The chemical problem here is a mixed surface. One helix of the target presents polar, charged and greasy side chains close together, and beside it runs a strand whose backbone can pair with a binder's loop. Acidic and basic groups sit within a short reach of each other, so a charge that suits one spot may be poorly placed a few residues away. A binder has to cover the greasy patches, match the charges and keep its own backbone aligned with the strand.

The target is the S-adenosylmethionine decarboxylase proenzyme from Pseudomonadota, which matures into an enzyme of polyamine synthesis. The binder is a nanobody, and both chains are numbered sequentially from their first residue. Everything said here about structure and binding comes from computer prediction, and nothing was measured.

Target sequence: MMQGAYSPGTHVILDFWDAVGLADFSFIASAMRDAARACSATVLDIRLHQFGGEGGVTGVALLAESHISIHTWPEMGYAALDVFMCGACDAQKAIEPLTHAFKPARHNITILTRGDV

Starting nanobody: QVQLQESGGGLVMTGGSLRLSCAVSGRTFILAAYAWFRQAPGKEREFVSGMETLDDSTYSADSVKDRFTISRDKTKNTVYLQMNSLKPEDTAVYYCAAQGYTGSYYRGDFSNMDYWGQGTQVTVSS

The two are predicted to dock like this:
């Protein structure tokens, strides 16, 4: 294929350490929405669940182009995120806004091509 | 993915000033940090000054602290090194470098740069 062909998907795996805002439900939802917008992705729904009043948050942003997921451990300052995008979206464009929002002191980020033959 | 090109090097008198520029092109949004390094003949390349793209926090080697300032212009995708009160020991090839987000990253740690420019010569004469 010469034109219009993209790999089936790009999957960005993010580990954030000593991060902030990990128990703030509305902040996390806003960060996920901003990350999707940076990728020019269409948000269909955002579903988050918080464990206890100030506990960790788990959830997903459902996108027309795939998803963003998160799980936080505020007591450890750790967040696990993934951004999966297909089509014309560039999942790597989510990295900067997520990193800026959560301000980790260190991170590990892995980028995988999905669905390639 | 990313190219770096330095300019602004040259000959300058002791006590003078010089401003280096680093034009950054390509997928600049994948970059977590910028830094300047230098290498004098016969010596190892050494860290000069660095900055993080997250909040523009800056760091400098003790030998250039208070004399050199790293900065950037986001709209021009250009990183600068302002060098003041230059000394003969500042004579070196100066390299612009950048680190991507991929892999392990520690704030304030400029030991793992992914992208390098070709360098620009700075010569400080008496």

In the starting model, CDR3 did most of the work. The nanobody's Tyr101 packed on the target's Ile95, Glu96, Thr99, His107 and Ile109, and its backbone hydrogen-bonded to His107. Gly103, Tyr105 and Arg107 paired backbone to backbone with the target's Ile109, His107 and Ala105. Ser104 hydrogen-bonded to the target's Asn108, and Tyr106 packed on its Arg106. In CDR1, Arg27 formed a salt bridge with the target's Asp90 while Phe29 lay on Gln92 and Lys93. In CDR2, Leu54 packed on His100. This was the first working design.

## Mutant 1: Gly103 to Ala, Tyr105 to Phe

This mutant made two swaps in CDR3, Gly103 to Ala and Tyr105 to Phe, and predicted affinity fell sharply. The working design stayed as it was. Gly103 had paired with the backbone of the target's Ile109, and Tyr105 had both paired with and packed on His107. The model no longer placed either new residue reliably. Alanine's added methyl may have crowded the strand, but the pair alone cannot show which swap did the harm.

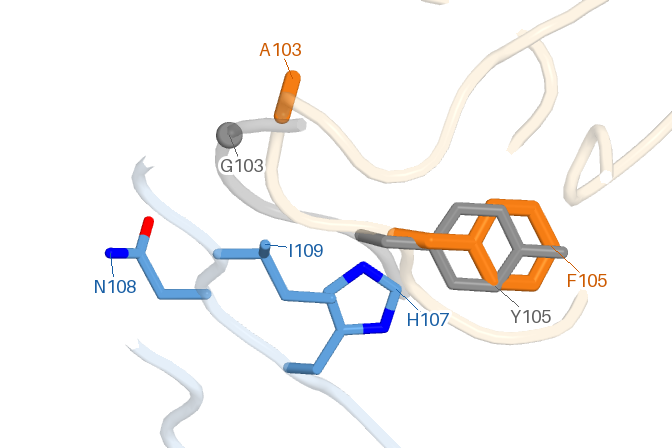
Gly103 to Ala and Tyr105 to Phe laid onto the earlier pose, with old side chains gray, new ones orange and the target's His107, Asn108 and Ile109 blue. These views use one predicted model apiece and draw its polar contacts as dashes; only those that persist from model to model count as bonds in the text.

## Mutant 2: Ile30 to His, Tyr105 to Asn

With Ile30 to His in CDR1 and Tyr105 to Asn in CDR3, predicted affinity again dropped steeply, and neither swap was kept. Ile30 had only grazed the target's Gln92, whereas Tyr105 packed on His107 and paired with its backbone. No dependable placement remained for either. Asparagine is smaller and more polar than tyrosine and probably covered His107 less well, though the histidine swap could also have contributed.

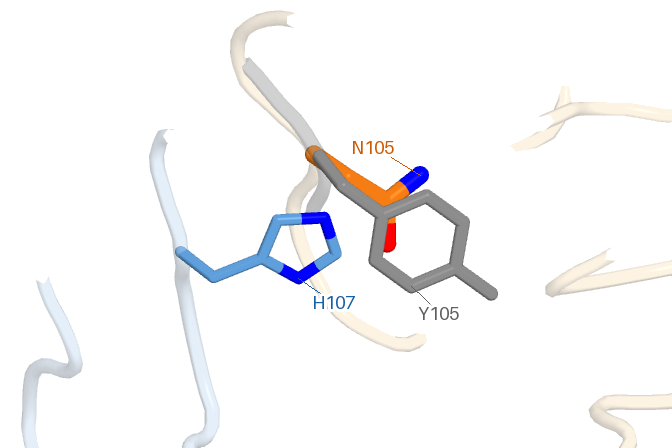
Tyr105 to Asn beside the target's His107.

## Mutant 3: Leu54 to Asn, Gly103 to Asn

Leu54 to Asn in CDR2 was joined by Gly103 to Asn in CDR3. Predicted affinity fell by a large margin, so the working design was unchanged. Leu54 had rested on the target's His100, and Gly103 had paired with the backbone of Ile109. Neither contact could be trusted in the new model. Asparagine gives up leucine's greasy surface at 54 and adds bulk at 103. Either change might have hurt, and the mutant does not separate them.

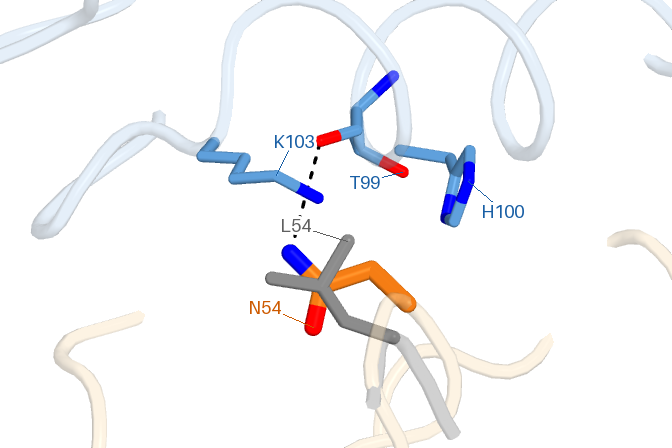
Leu54 to Asn near the target's Thr99, His100 and Lys103.

## Mutant 4: Tyr101 to Gln, Tyr106 to Trp

Two CDR3 aromatics changed here, Tyr101 to Gln and Tyr106 to Trp, and the expected affinity collapsed. Both swaps were dropped. Tyr101 had spanned the helix and strand, touching the target's Ile95, Glu96, Thr99, His107 and Ile109, while Tyr106 had lain on Arg106. The new model gave no reliable position for either replacement. Glutamine lacks the aromatic ring that covered the isoleucines, which is a likely weakness, but the tryptophan's share is unknown.

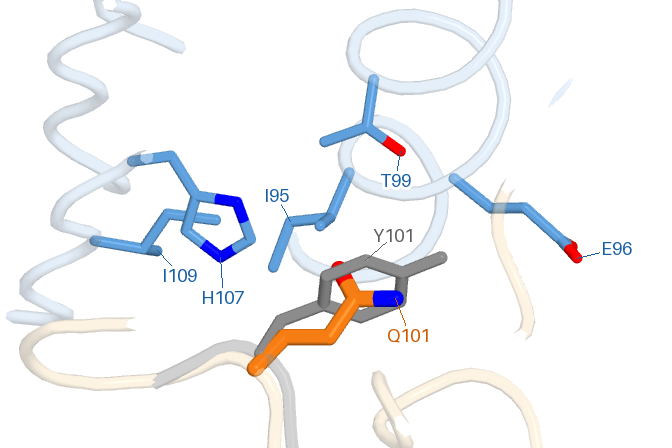
Tyr101 to Gln among the target's Ile95, Glu96, Thr99, His107 and Ile109.

## Mutant 5: Tyr105 to Phe

Tyr105 to Phe was now tried alone, and predicted affinity rose. The swap was carried forward into a new working design. Phe105 kept everything Tyr105 had done, both the backbone pairing with the target's His107 and the packing on it. Elsewhere, the backbone of the nanobody's Thr53 gained a hydrogen bond to His100. The tyrosine hydroxyl had made no listed contact, so losing a polar group that was not being used may explain the gain. The result also shifts suspicion for the first mutant's failure onto Gly103 to Ala.

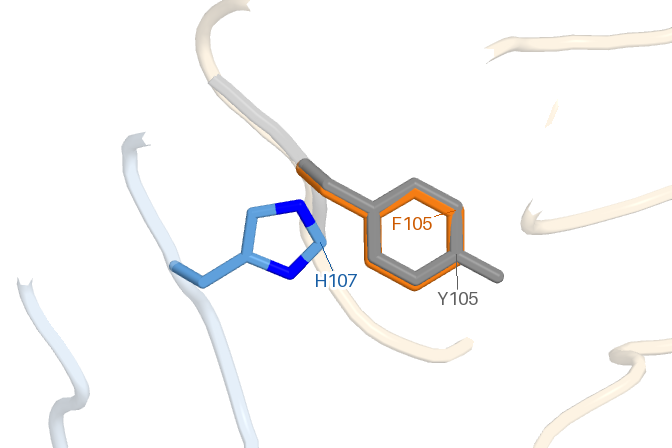
Tyr105 to Phe beside the target's His107.

## Mutant 6: Leu54 to Val, Tyr101 to Ile

Leu54 to Val and Tyr101 to Ile together lowered predicted affinity, and the working design kept its leucine and tyrosine. Val54 still packed on the target's Thr99 and His100 but no longer on Lys103. Ile101 kept the backbone hydrogen bond to His107 yet touched only Ile95 and His107 with its side chain, where Tyr101 had also reached Glu96, Thr99 and Ile109. Arg27 lost its salt bridge with Asp90, and Phe29 came away from Gln92 and Lys93. New packing by Ile30 on Ile95 and by Thr102 on Ile111 did not make up for this. The smaller side chains probably covered less surface, but the blame cannot be divided.

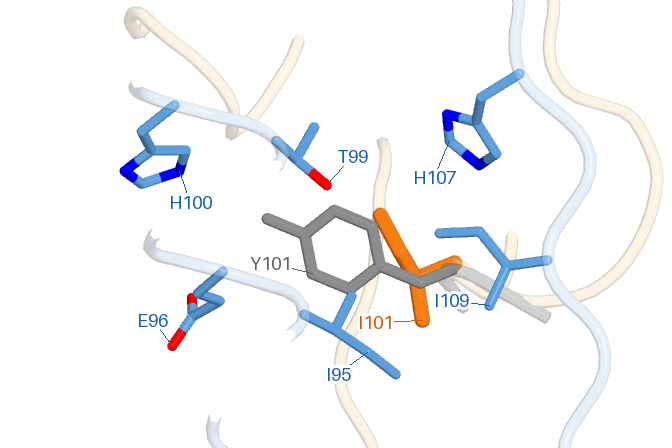
Tyr101 to Ile among the target's Ile95, Glu96, Thr99, His100, His107 and Ile109.

## Mutant 7: Phe29 to Ser, Phe105 to Tyr

Phe29 to Ser was combined with the return of Phe105 to Tyr. Predicted affinity fell, and neither swap was adopted. Ser29 held no steady contact, whereas Phe29 had packed on the target's Gln92 and Lys93. Tyr105 kept its pairing and packing with His107, but the Thr53 bond to His100 disappeared. Thr102 gained packing on Ile111. Restoring the tyrosine simply undid the earlier improvement, so it could account for a fall by itself, and serine's own effect remains open.

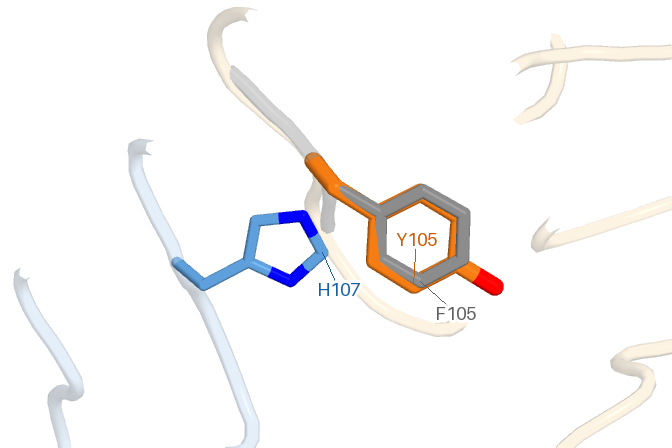
Phe105 to Tyr beside the target's His107.

## Mutant 8: Leu54 to Val, Ser104 to Asn

This time Leu54 to Val came with Ser104 to Asn, and predicted affinity rose. Both swaps entered the working design. Val54 held the same target neighbors as Leu54: Thr99, His100 and Lys103. At 104, the backbone hydrogen bond to the target's Asn108 was lost, but the new asparagine side chain still bonded to that residue. Asparagine is a polar match for Asn108, which fits the result, although the contacts do not explain why affinity should improve or which swap mattered more.

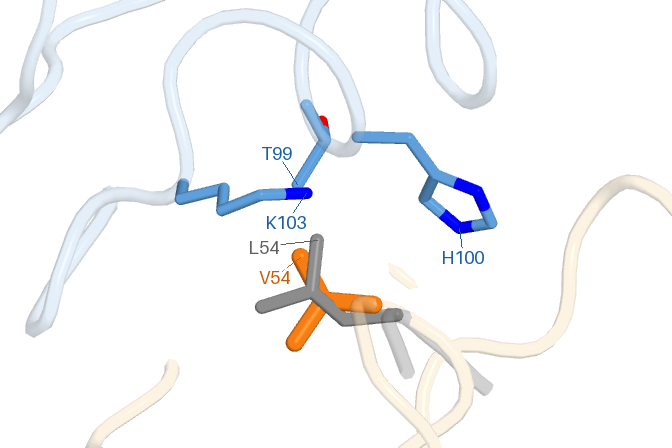
Leu54 to Val near the target's Thr99, His100 and Lys103.

## Mutant 9: Phe29 to Asp, Ile30 to Leu

Neighboring CDR1 residues changed together, Phe29 to Asp and Ile30 to Leu, and the modelled affinity improved again. Both were carried forward. Phe29 had packed on the target's Gln92 and Lys93, while Asp29 came only lightly near Lys93 and Glu96. Leu30 packed on Gln92, which Ile30 had merely brushed. An acidic residue near Lys93 is a plausible charge match, though Glu96 is also close. The leucine's firmer packing may have helped as well, and the two effects were not separated.

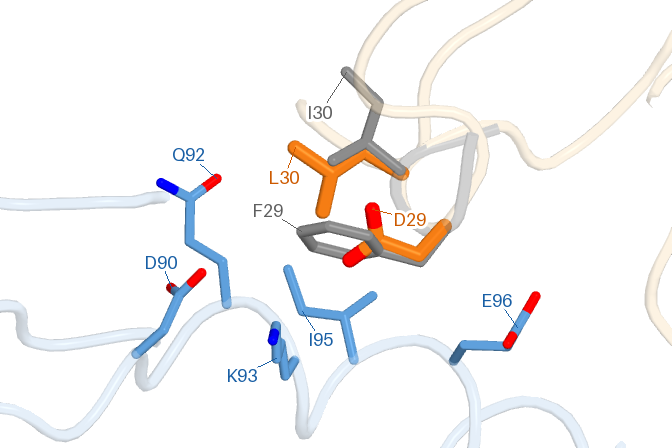
Phe29 to Asp and Ile30 to Leu near the target's Asp90, Gln92, Lys93, Ile95 and Glu96.

## Mutant 10: Tyr106 to Arg

Tyr106 to Arg, made alone, left predicted affinity essentially level, and the working design kept its tyrosine. Tyr106 had packed on the target's Arg106. The new arginine packed there too, but it brought a second positive charge close to the first. Its long side chain may have preserved enough contact to offset that repulsion.

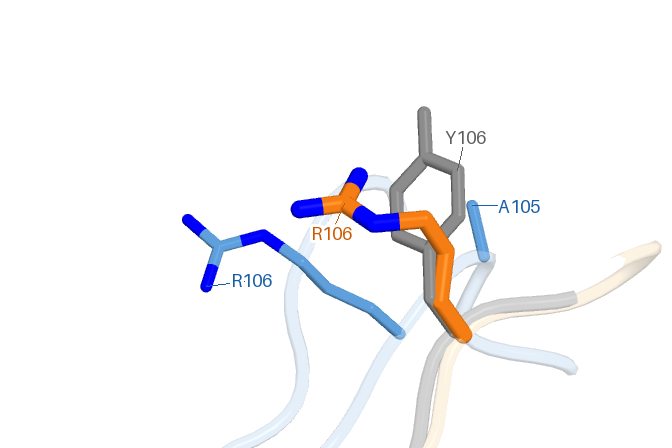
Tyr106 to Arg near the target's Ala105 and Arg106.

## Mutant 11: Gly103 to Arg

Gly103 to Arg, also a single swap, cut predicted affinity severely and was rejected. The nanobody could still be placed, so the change was visible. Arg103 packed on the target's Asn108 and hydrogen-bonded to Thr110, but the backbone pairing with Ile109 was gone. Thr102 gained a backbone hydrogen bond to His107 as Tyr101 lost its own. A bulky, charged side chain probably did not fit where glycine had let the two backbones lie close.

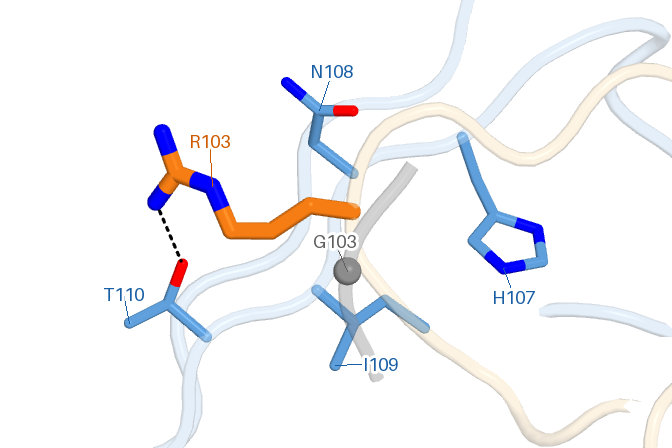
Gly103 to Arg near the target's His107, Asn108, Ile109 and Thr110.

## Mutant 12: Tyr101 to Arg, Gly103 to Pro

Tyr101 to Arg and Gly103 to Pro produced another steep fall in predicted affinity, and the working design stood. By now Tyr101 also hydrogen-bonded to the target's His100, in addition to its broad packing and its backbone bond to His107. Gly103 still paired with Ile109. Neither replacement could be placed with confidence. Proline stiffens the backbone and arginine puts a charge among greasy neighbors, so both are suspects.

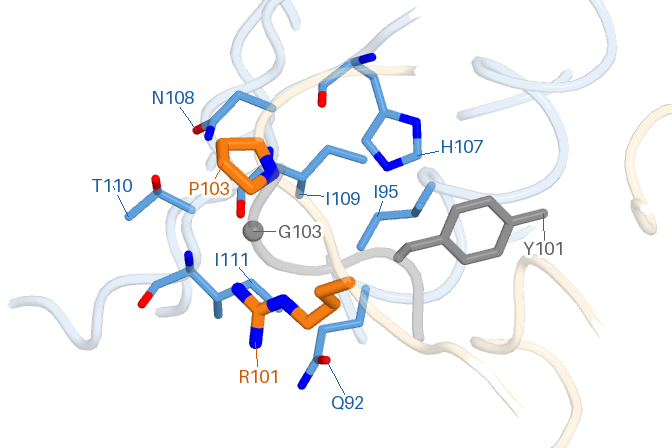
Tyr101 to Arg and Gly103 to Pro laid onto the earlier pose, near the target's Gln92, Ile95, His107, Asn108, Ile109, Thr110 and Ile111.

## Mutant 13: Arg27 to Asp, Thr53 to Ser

Arg27 to Asp in CDR1 and Thr53 to Ser in CDR2 lowered predicted affinity, and both were set aside. Arg27 had bridged to the target's Asp90, but Asp27 found no steady partner. Ser53 gained a backbone hydrogen bond to His100, and the nanobody's Asp29 formed a salt bridge with Lys93. Tyr101, however, lost its packing on His107. Replacing a positive charge with a negative one opposite an aspartate is the likeliest cause, although serine was not tested separately.

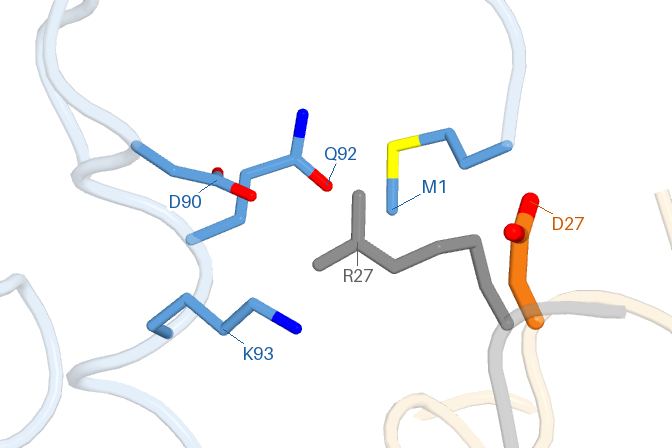
Arg27 to Asp near the target's Met1, Asp90, Gln92 and Lys93.

## Mutant 14: Tyr101 to Phe

Tyr101 to Phe removed one hydroxyl, and predicted affinity barely moved. The tyrosine was retained. Phe101 lost the hydrogen bond to the target's His100 and the packing on Ile109, but it still covered Ile95, Glu96, Thr99 and His107, and its backbone bond to His107 held. The aromatic ring therefore seems to matter more here than the hydroxyl.

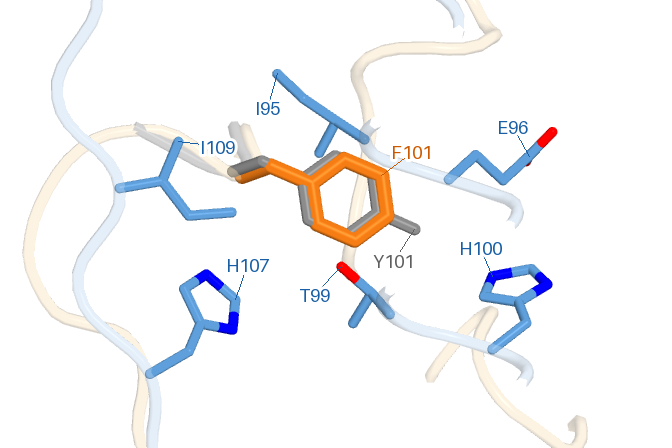
Tyr101 to Phe among the target's Ile95, Glu96, Thr99, His100, His107 and Ile109.

## Mutant 15: Arg27 to Glu, Tyr106 to Leu

With Arg27 to Glu and Tyr106 to Leu, predicted affinity declined, and the working design was not altered. Glu27 made no steady contact in place of the salt bridge with the target's Asp90. Leu106 still packed on Arg106, and Asp29 again bridged to Lys93. The reversed charge at 27 is the more obvious loss, since contact at 106 survived, but the leucine cannot be cleared.

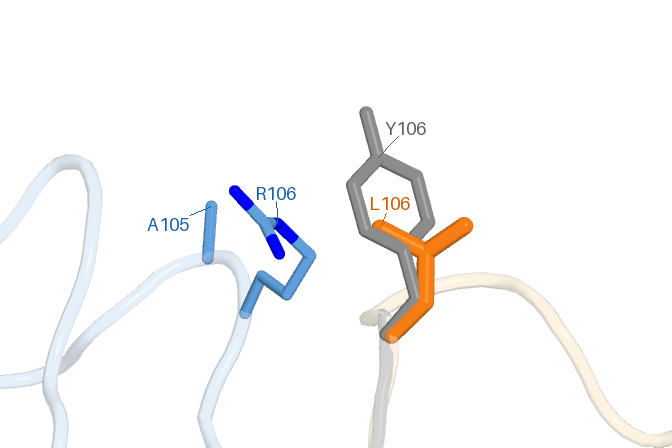
Tyr106 to Leu near the target's Ala105 and Arg106.

## Mutant 16: Arg27 to Asn

Arg27 to Asn tested that position by itself, and predicted affinity fell. Arginine stayed. Neutral Asn27 had no steady contact, so the salt bridge to the target's Asp90 was lost without any repulsive charge taking its place. Losing the positive charge appears to be costly enough on its own.

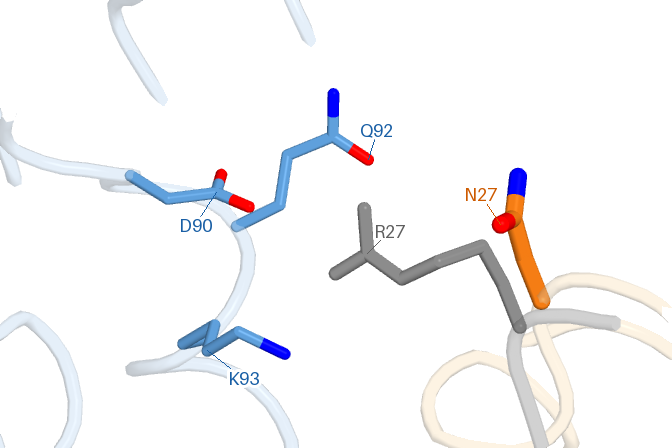
Arg27 to Asn near the target's Asp90, Gln92 and Lys93.

## Mutant 17: Tyr101 to Ile, Tyr106 to Arg

Tyr101 to Ile was paired with Tyr106 to Arg, and predicted affinity was nearly unchanged, so neither was adopted. Ile101 packed only on the target's Ile95 and Thr99 and lost the bond to His100, though its backbone still bonded to His107. Arg106 of the nanobody again packed beside the target's like-charged Arg106. Isoleucine's greasy surface may have been enough to hold the center, despite the narrower footprint.

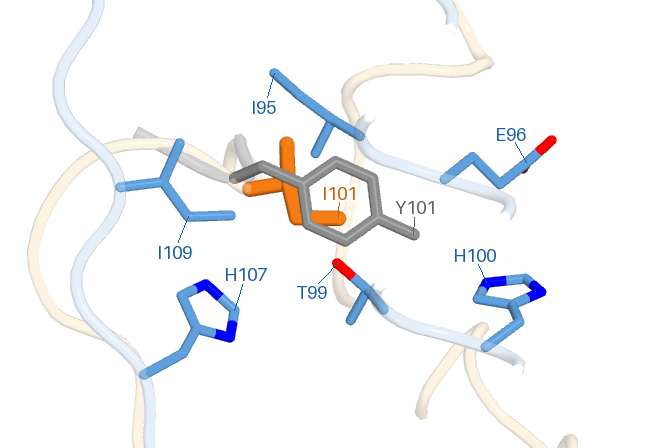
Tyr101 to Ile among the target's Ile95, Glu96, Thr99, His100, His107 and Ile109.

## Mutant 18: Gly100 to Thr, Tyr106 to Arg

Gly100 to Thr and Tyr106 to Arg also left predicted affinity about where it was, and the working design remained in place. Residue 100 made no steady contact before or after. Arg106 repeated its packing and its close like charge against the target's Arg106. Tyr101 lost its packing on His107 and Ile109, yet this carried no clear penalty, which the contacts do not explain.

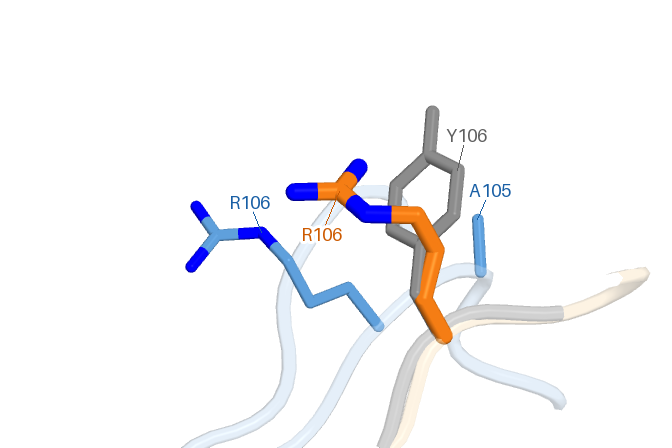
Tyr106 to Arg near the target's Ala105 and Arg106.

## The final design

The best design was therefore the one set by the Phe29 to Asp and Ile30 to Leu mutant, which also carried Leu54 to Val, Ser104 to Asn and Tyr105 to Phe. Its predicted affinity was far above that of the starting nanobody.

Final nanobody: QVQLQESGGGLVMTGGSLRLSCAVSGRTDLLAAYAWFRQAPGKEREFVSGMETVDDSTYSADSVKDRFTISRDKTKNTVYLQMNSLKPEDTAVYYCAAQGYTGNFYRGDFSNMDYWGQGTQVTVSS

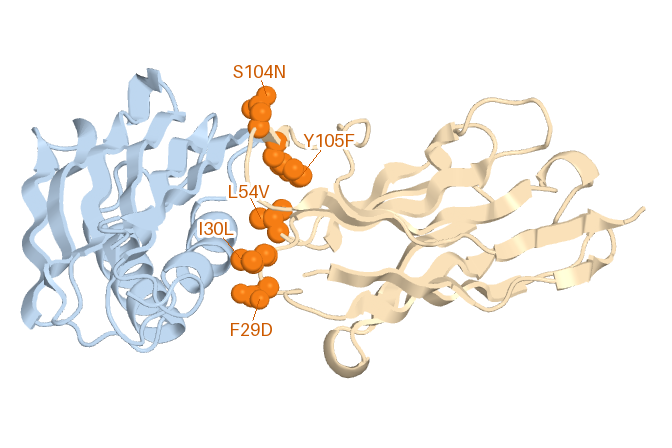
The whole final complex, with the target pale blue, the nanobody pale orange and the side chains that differ from the start shown as orange spheres.

## What this target wants from a binder

The predictions favored a CDR3 that keeps its backbone paired with the target's strand. Gly103 was the most sensitive point. Arginine alone failed badly there, and alanine, asparagine and proline all failed in pairs, so glycine is the residue to keep. At 105, the predictions favored phenylalanine over tyrosine against the target's His107. Asparagine looked poor there, but it was tried only alongside another swap.

Position 101 needs a greasy side chain over the target's Ile95 and Thr99. Tyrosine and phenylalanine were nearly equal. Isoleucine held up in one pair and not in another, while glutamine and arginine appeared only in mutants that failed badly. Position 27 needs a positive charge facing Asp90: asparagine alone cost affinity, and both acidic swaps sat in weaker mutants.

Other positions allow more freedom or less certainty. Tyrosine and arginine were about equal at 106, while leucine and tryptophan were never tested alone. Valine at 54 with asparagine at 104, and aspartate at 29 with leucine at 30, were favored as pairs, so their separate merits are unknown. Asn104's bond to Asn108 was not among the final model's steady contacts, so it is a weak basis for further design. The main things to avoid are bulk at 103, loss of the positive charge at 27 and, with less certainty, polar or charged side chains at 101.